The site on this four helix bundle protein from the Parcubacteria group posed a problem of mixed chemistry. Its helices exposed greasy leucine, valine, methionine and aromatic side chains right beside lysines and a glutamate, so a binder had to cover nonpolar surface without stranding the neighboring charges. The binder was an antibody Fv, numbered here sequentially along each chain, with its residues marked heavy or light. All structures and binding effects described here were predicted by computer, and none was measured in a laboratory.

Target sequence: MRRYSLGVKIDSLFADIIELISMAQFSAKEERPQTLARAITKNDCLKSMLYVLFELKGIEEKHFLELAQKIEEIGRILYGWKNQAGKPFDFTQGKQNRPKSE

Starting design: VH: QVQLVQSGAEVKKPGASVKVSCRASGYNIDSDGISWVRQAPGQGLEWMGWILPGVEIADYSQKLQGRVTMTTDTSTNTVYMELRTLQSDDTAVYYCARLGLQFQGGIFDIGIDVWGQGTTVTVSS VL: DVVMTQSPLSLPVTLGQPASISCRSSQSLVSGFGNTRLNWFQQGPGQSPRRLIYKASNRSSGVPDRFSGSGSGTDFTLKISRVEAEDVGVYYCMQDVQSPFTFGGGTKVEIK

Co-folded model of the target and the binder:
């Protein structure tokens, strides 16, 4: 397992994503697409970091799978919401139209 | 062409700090990582750490933890490595190198692939 | 830390003849996704290193096919089928399976 500093950073990135989702929920219609794009970027960066940590034996497989599942769920929600840009979030939105990560 | 261009040679006294820049061209530093490697005179290569500028996360070798900091300036497509509390055994050529990240069809790959020209740092009294 | 041991330390070679460099790791280099994280770099005199081989056996773009990498687990080999003058320099193996990334001690290839 890697040092505490990476674990703290992972927690910070999840907190940032949650904050951006909240901002998008309460933002003006015209600002919402930009806020969602920021959240998507953060989620994609977190995915990349998680893959690096697993490839380089920085986290155990169980923890990797748990975080990967959370990141994928968040991604499905964010991309679904972005496809309805300018609308309030619909929590019933399922996985759709997910672009491939870089 | 992907290139990494580093700042010029430095001469420092023990106890000082040095900050080496690494400017990338041909790609956006937010898309990949940067690793730093140093080479003391007549010696082999020693890994110092890496940074993922897109998420602003760095991992440093335990030997250098507490003395090294890596930062980014995305507006100039540049990564910085600062080494503090310099001693004579920090005399080395310091290299930045791209830590390439690639996702293709669900396949992830990572690796050091392109090196900068090196920056000579000399620590002497 | 993963210890990387290279042999020989010095390798005088004759132009046109084959050369072989050994690298051994203190533990398996198999990553979380099943890749073997063994790399080979060449550093010519006065030059920056350049990558030759990644994931044990894949040649980097622009690297001549006279270079080949092989091995698995903890025992790896870099081969040059016919040494050319431009092949002089120091060769390093490196693992990037876990932090800290570690290099072998280097093998200096010289024309005799």

At the start, the heavy chain's CDR-H2 and CDR-H3 loops covered target M49, Y51 and V52, while the light chain's CDR-L1 surrounded target E55. Each design was built from the working design, the best so far, and compared with it.

The first design made the change light V97F in CDR-L3, where the valine had rested against target K57. It was computed to be unfavorable. The complex could not be modelled reliably, so the new contacts were unknown, though a rigid ring may have fitted poorly beside the lysine.

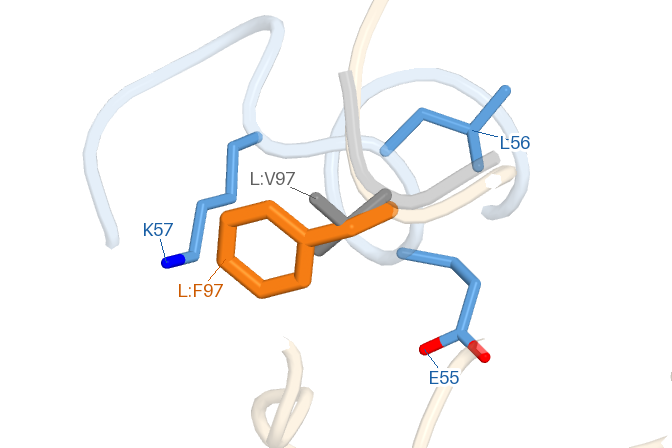
Light V97F is overlaid on the earlier design's pose near target E55, L56 and K57, with the old side chain gray, the new one orange and target residues blue. Here and below, any dashes link polar atoms that lie close in one sampled model; some don't hold up in repeat predictions, and the text doesn't count them.

Heavy L101F and light F33P came next. The leucine had touched target V52, while the phenylalanine lay among target Y51, F54, E55 and F64 and hydrogen bonded to E55 through its backbone. The pair was computed to be unfavorable, and its placement on the target was uncertain. Proline has neither an aromatic ring nor a backbone NH, which made it a plausible cause, but the heavy change could also have contributed.

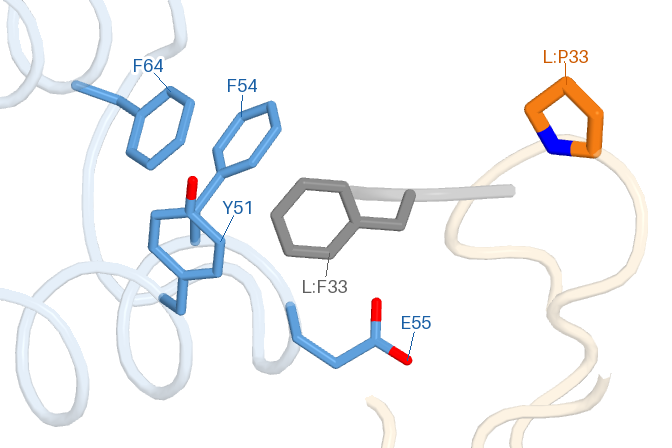
Light F33P is overlaid on the earlier design's pose beside target Y51, F54, E55 and F64.

Light G32N added a side chain in CDR-L1, where glycine had formed a backbone-to-backbone hydrogen bond with target E55. This change was computed to be favorable and entered the working design. The asparagine lay against target F54 and hydrogen bonded to its backbone, although the glycine's bond and one from light V30 to target K57 disappeared. A small amide probably suited the exposed backbone near the end of this helix.

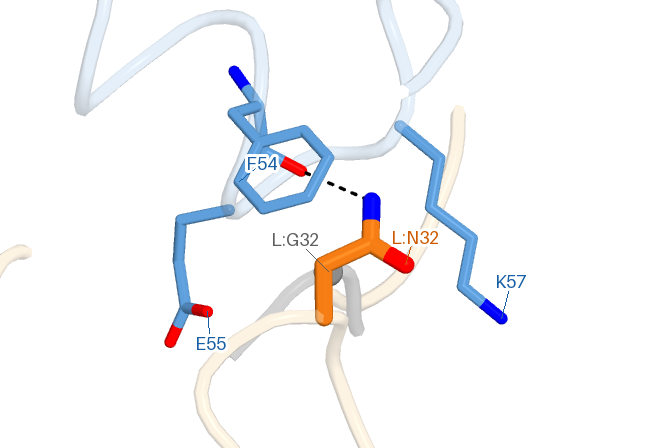
Light G32N is shown with target F54, E55 and K57.

Light S31N and light R37I both altered partners of target E55, which had a hydrogen bond with the serine and a salt bridge with the arginine. Together they were computed to be strongly unfavorable. No dependable model of the complex emerged. Isoleucine could not replace arginine's positive charge and may have left the glutamate poorly compensated, although neither change was tested alone.

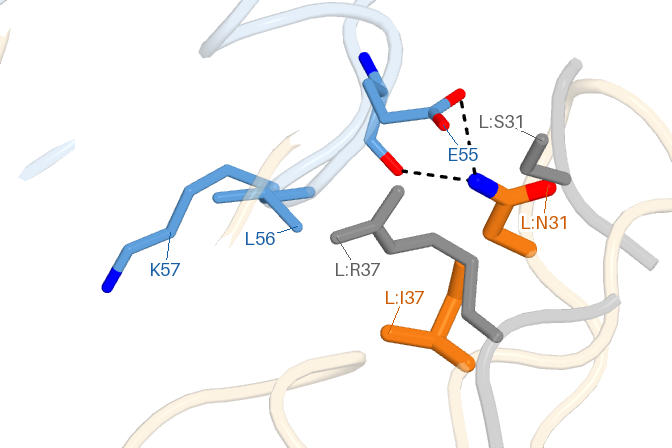
Light S31N and R37I are shown with target E55, L56 and K57.

The next design combined heavy L52W, at a leucine touching target M49 and V52, with light N32R, at the asparagine bonded to the target F54 backbone. The result was computed to be unfavorable. With the binding geometry unresolved, the cost could not be assigned, though a long arginine seemed unlikely to reproduce the short amide's bond.

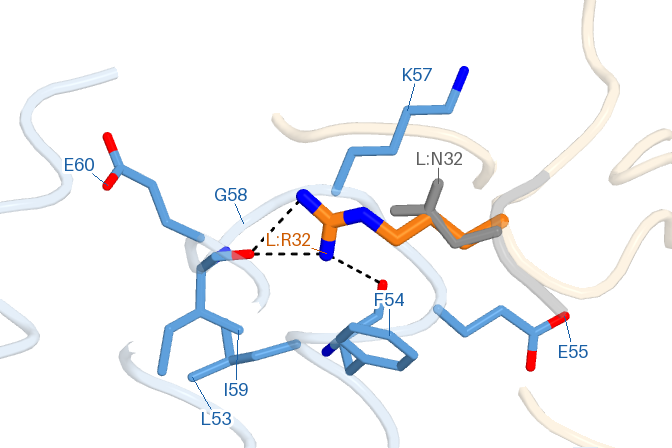
Light N32R is shown beside the target stretch from L53 to E60.

Light N32F replaced the same asparagine next to target F54, and light S99V replaced a serine that only grazed target L56. This combination was computed to be strongly unfavorable. Again the antibody could not be placed with confidence. A phenyl ring cannot donate the amide's hydrogen bond, which offered one explanation, while the valine's share remained unknown.

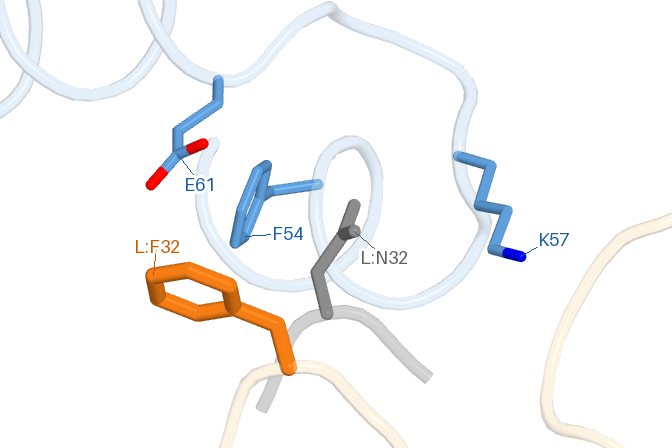
Light N32F is shown with target F54, K57 and E61.

Heavy L52W, at the leucine over target M49 and V52, was then paired with heavy G100N, at a CDR-H3 glycine without lasting target contact. The pair was computed to be favorable, and both changes were kept. Tryptophan covered the same nonpolar residues, and the asparagine stayed off the target. Heavy W50 also reached target M49, and light V30 regained its bond to target K57. The broad indole may have covered the patch better, but an indirect effect of asparagine was also possible. The result cast suspicion on light N32R in the earlier tryptophan design.

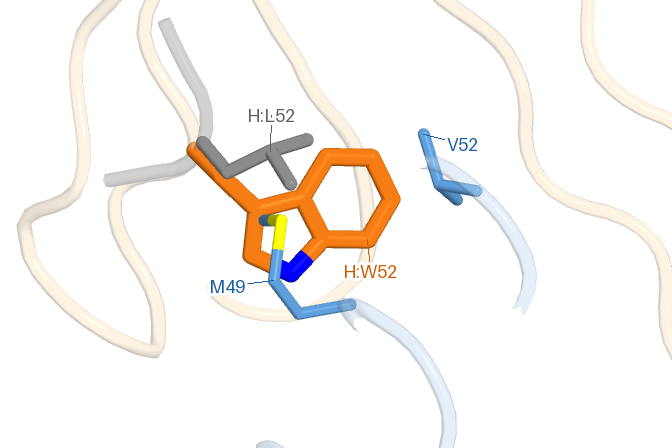
Heavy L52W is shown with target M49 and V52.

Heavy I110V shortened a side chain touching target V52, while light V97R lengthened one touching target K57. The computed effect was about neutral, and the working design stayed as it was. The valine met target L56, and the arginine only brushed target E55, L56 and G58. Heavy W50 moved from target M49 to V52, L56 and K57, while light V30 and S31 lost contacts, so gains and losses may have cancelled.

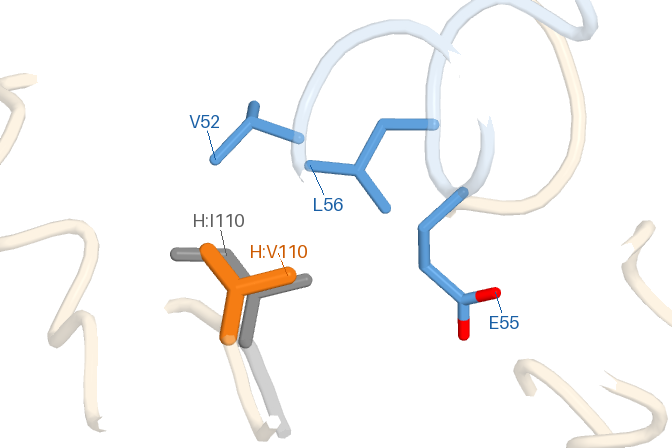
Heavy I110V is shown with target V52, E55 and L56.

Heavy I57D put an acid in CDR-H2, where isoleucine had leaned on target K9. The change was computed to be favorable and was carried forward. Aspartate lay against target S5, L6 and K9, hydrogen bonding to S5 and to the L6 backbone. Nearby, heavy W50 traded target M49 for Y4 and L56, and heavy V55 traded target C45 for K9. Backbone NH groups at the start of a helix often lack partners, so a carboxylate probably suited this spot, perhaps helped by the lysine's charge.

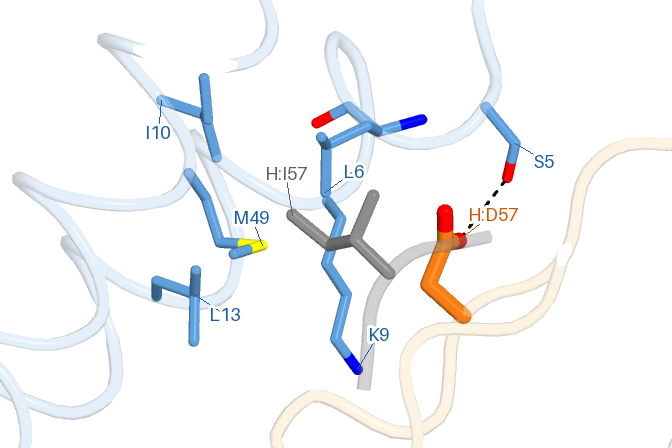
Heavy I57D is shown with target S5, L6, K9, I10, L13 and M49.

Heavy D59I replaced an aspartate that by then touched target Y4 and S5 and hydrogen bonded to the S5 backbone. It was computed to be strongly unfavorable. Isoleucine touched only target R2, and although heavy W52 gained target S48, heavy W50 and D57 both lost contacts. The aspartate had probably helped hold the target's N-terminal segment in a way that a hydrocarbon could not.

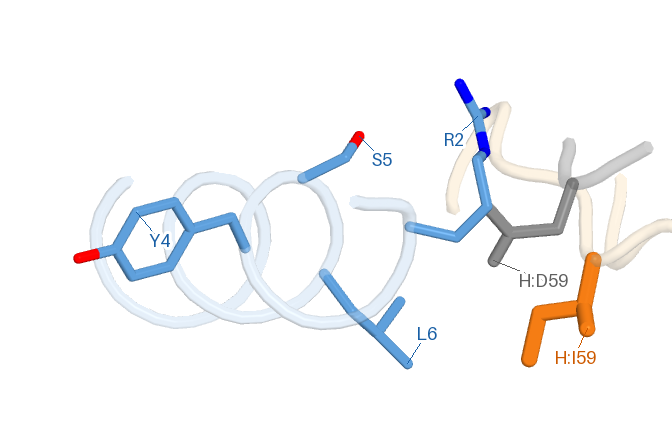
Heavy D59I is shown with target R2, Y4, S5 and L6.

Heavy G54M was made together with light S99L. The glycine had no persistent contact, whereas the serine now touched target Y4 and used its backbone to hydrogen bond to target R2 and Y4. Computed to be favorable, this pair joined the working design. Methionine reached target C45 and M49, and leucine kept the contact and bond with Y4, though not the bond to R2. Heavy D59 gained a bond to the target L6 backbone, and heavy W50 exchanged target Y4 for V52. Added nonpolar burial was a likely reason, but the credit could not be divided.

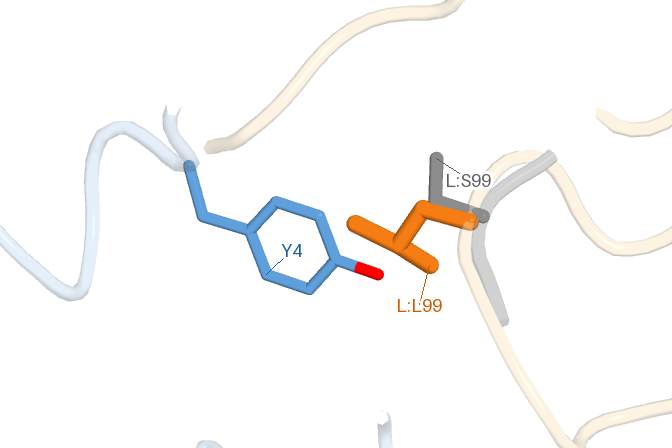
Light S99L is shown with target Y4.

Light V30G removed the side chain from a residue whose backbone hydrogen bonded to target K57. It was computed to make little difference and was not adopted. Glycine kept the bond, suggesting that the main chain did the work here.

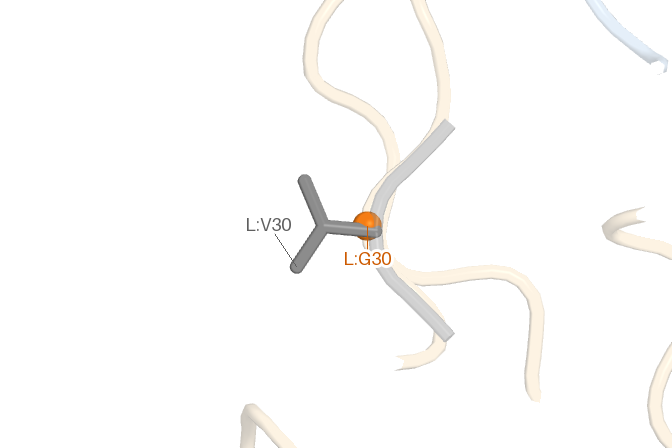
Light V30G is shown with no target residue close enough to be drawn.

Heavy F108G removed a CDR-H3 ring that lay against target Y51, V52 and E55, and light V97I enlarged the valine beside target K57. The design was computed to be unfavorable. Isoleucine still touched K57, but glycine made no lasting contact, and heavy D59 lost its bond to the target L6 backbone. The missing aromatic cover was the likelier cause, though it was not isolated.

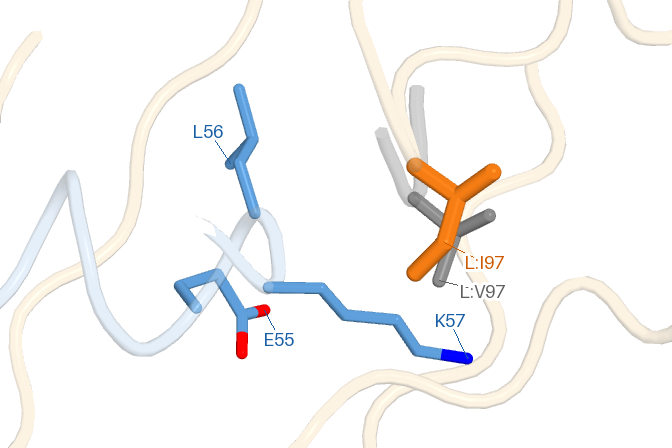
Light V97I is shown with target E55, L56 and K57.

In the following design, heavy D59M replaced the aspartate bonded to the backbone of target S5 and L6, and heavy F103I replaced a ring touching target K47, S48 and Y51. These changes were computed to be unfavorable. Methionine scarcely reached S5, isoleucine kept K47 and Y51 but lost S48, and heavy D57 lost its bond to L6. Weaker polar anchoring and reduced cover of the helix could both have mattered.

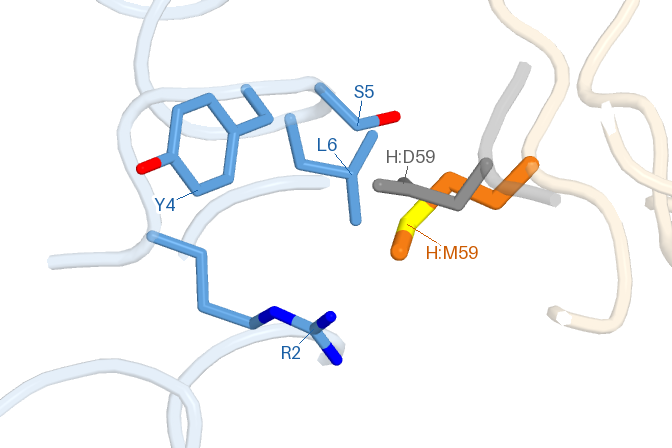
Heavy D59M is shown with target R2, Y4, S5 and L6.

Heavy D59E lengthened that same acid at the target S5 and L6 backbone, while light V30P altered the residue bonded to target K57. The outcome was computed to be strongly unfavorable. Glutamate bonded to S5 but not L6. Proline touched K57 without the hydrogen bond, and light S31 and N32 lost their bonds to target E55 and F54. Proline may have distorted CDR-L1, and the longer acid may also have fitted less well.

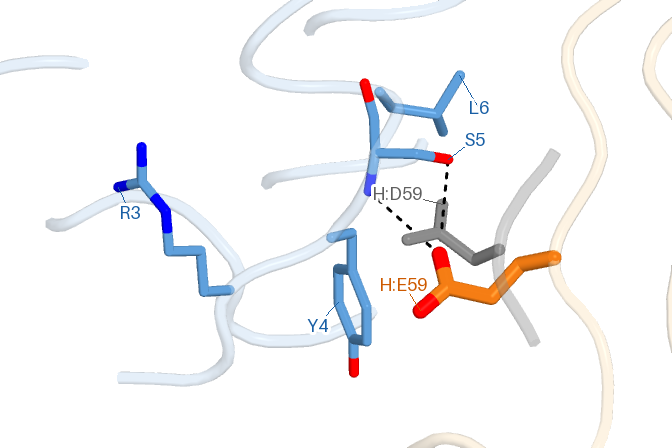
Heavy D59E is shown with target R3, Y4, S5 and L6.

Heavy W52Y and heavy F103K changed the rings over target M49 and V52 and over target K47, S48 and Y51, respectively. This design was computed to be unfavorable. Tyrosine kept the tryptophan's partners, but lysine found no steady contact, and heavy D59 lost its bond to target L6. A positive charge probably made a poor substitute for a ring near target K47, though the smaller aromatic may have added to the cost.

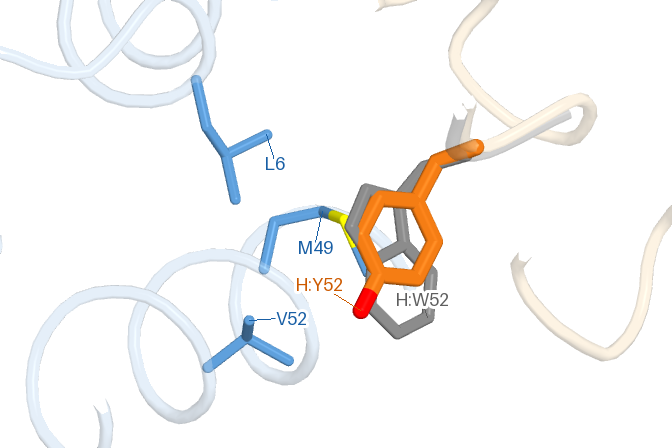
Heavy W52Y is shown with target L6, M49 and V52.

Heavy W52F replaced the tryptophan over target M49 and V52, and heavy D57I restored isoleucine where aspartate had bonded to target S5 and L6. The two were computed to be unfavorable. Phenylalanine held only M49, while isoleucine touched target S5, L6 and K9 without hydrogen bonding. This agreed with the earlier preference for aspartate, although the lost V52 contact could also have counted.

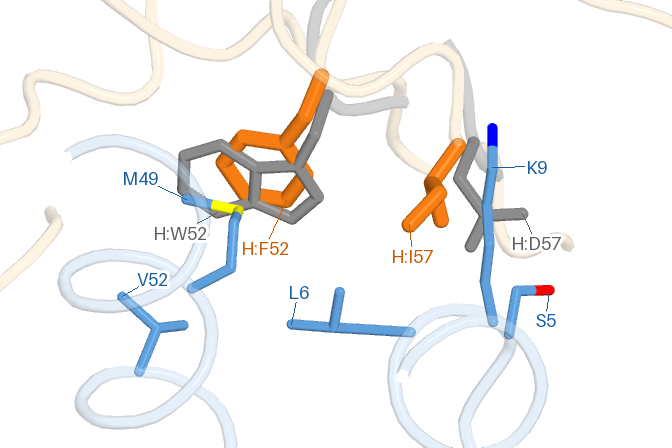
Heavy D57I and W52F are shown with target S5, L6, K9, M49 and V52.

Light Q98Y replaced a CDR-L3 glutamine that lay only loosely near target Y4, L56 and K57. The change was computed to be unfavorable. Tyrosine nevertheless rested against K57 and hydrogen bonded to it, and heavy W50 gained target Y4, so the contacts did not explain the result.

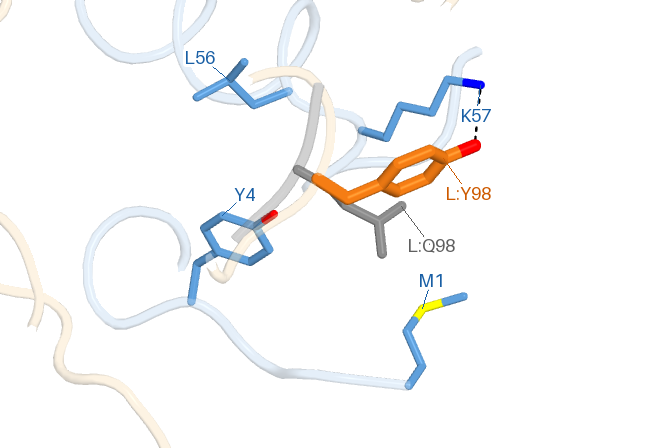
Light Q98Y is shown with target M1, Y4, L56 and K57.

The best design overall carried heavy L52W, G54M, I57D and G100N with light G32N and S99L. It was computed to be far more favorable than the start, with a confidently modelled interface.

Final design: VH: QVQLVQSGAEVKKPGASVKVSCRASGYNIDSDGISWVRQAPGQGLEWMGWIWPMVEDADYSQKLQGRVTMTTDTSTNTVYMELRTLQSDDTAVYYCARLNLQFQGGIFDIGIDVWGQGTTVTVSS VL: DVVMTQSPLSLPVTLGQPASISCRSSQSLVSNFGNTRLNWFQQGPGQSPRRLIYKASNRSSGVPDRFSGSGSGTDFTLKISRVEAEDVGVYYCMQDVQLPFTFGGGTKVEIK

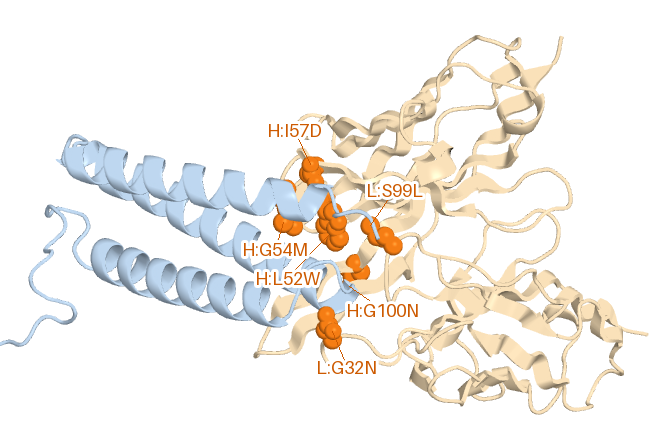
The final complex is shown with the target pale blue, the binder pale orange and the side chains that differ from the start as orange spheres.

Overall, the predictions favored a nonpolar center with short polar side chains at its edges. In the center, heavy W50, W52, M54, V55 and I110 covered target L13, C45, M49, V52 and L56, and the rings of heavy F103, heavy F108 and light F33 lay around target Y51. At one edge, the predictions favored aspartates at heavy 57 and 59 for target S5 and the L6 backbone, with light L99 against target Y4. At the other, they favored asparagine at light 32 for the target F54 backbone, with light S31, N35 and R37 supplying hydrogen bonds and positive charge to target E55.

The predictions weighed most directly against isoleucine at heavy 57 or 59, phenylalanine at light 97 and tyrosine at light 98. Paired changes suggested, less firmly, avoiding proline in CDR-L1, large side chains at light 32, loss of the light R37 charge, and removal of the rings around target Y51.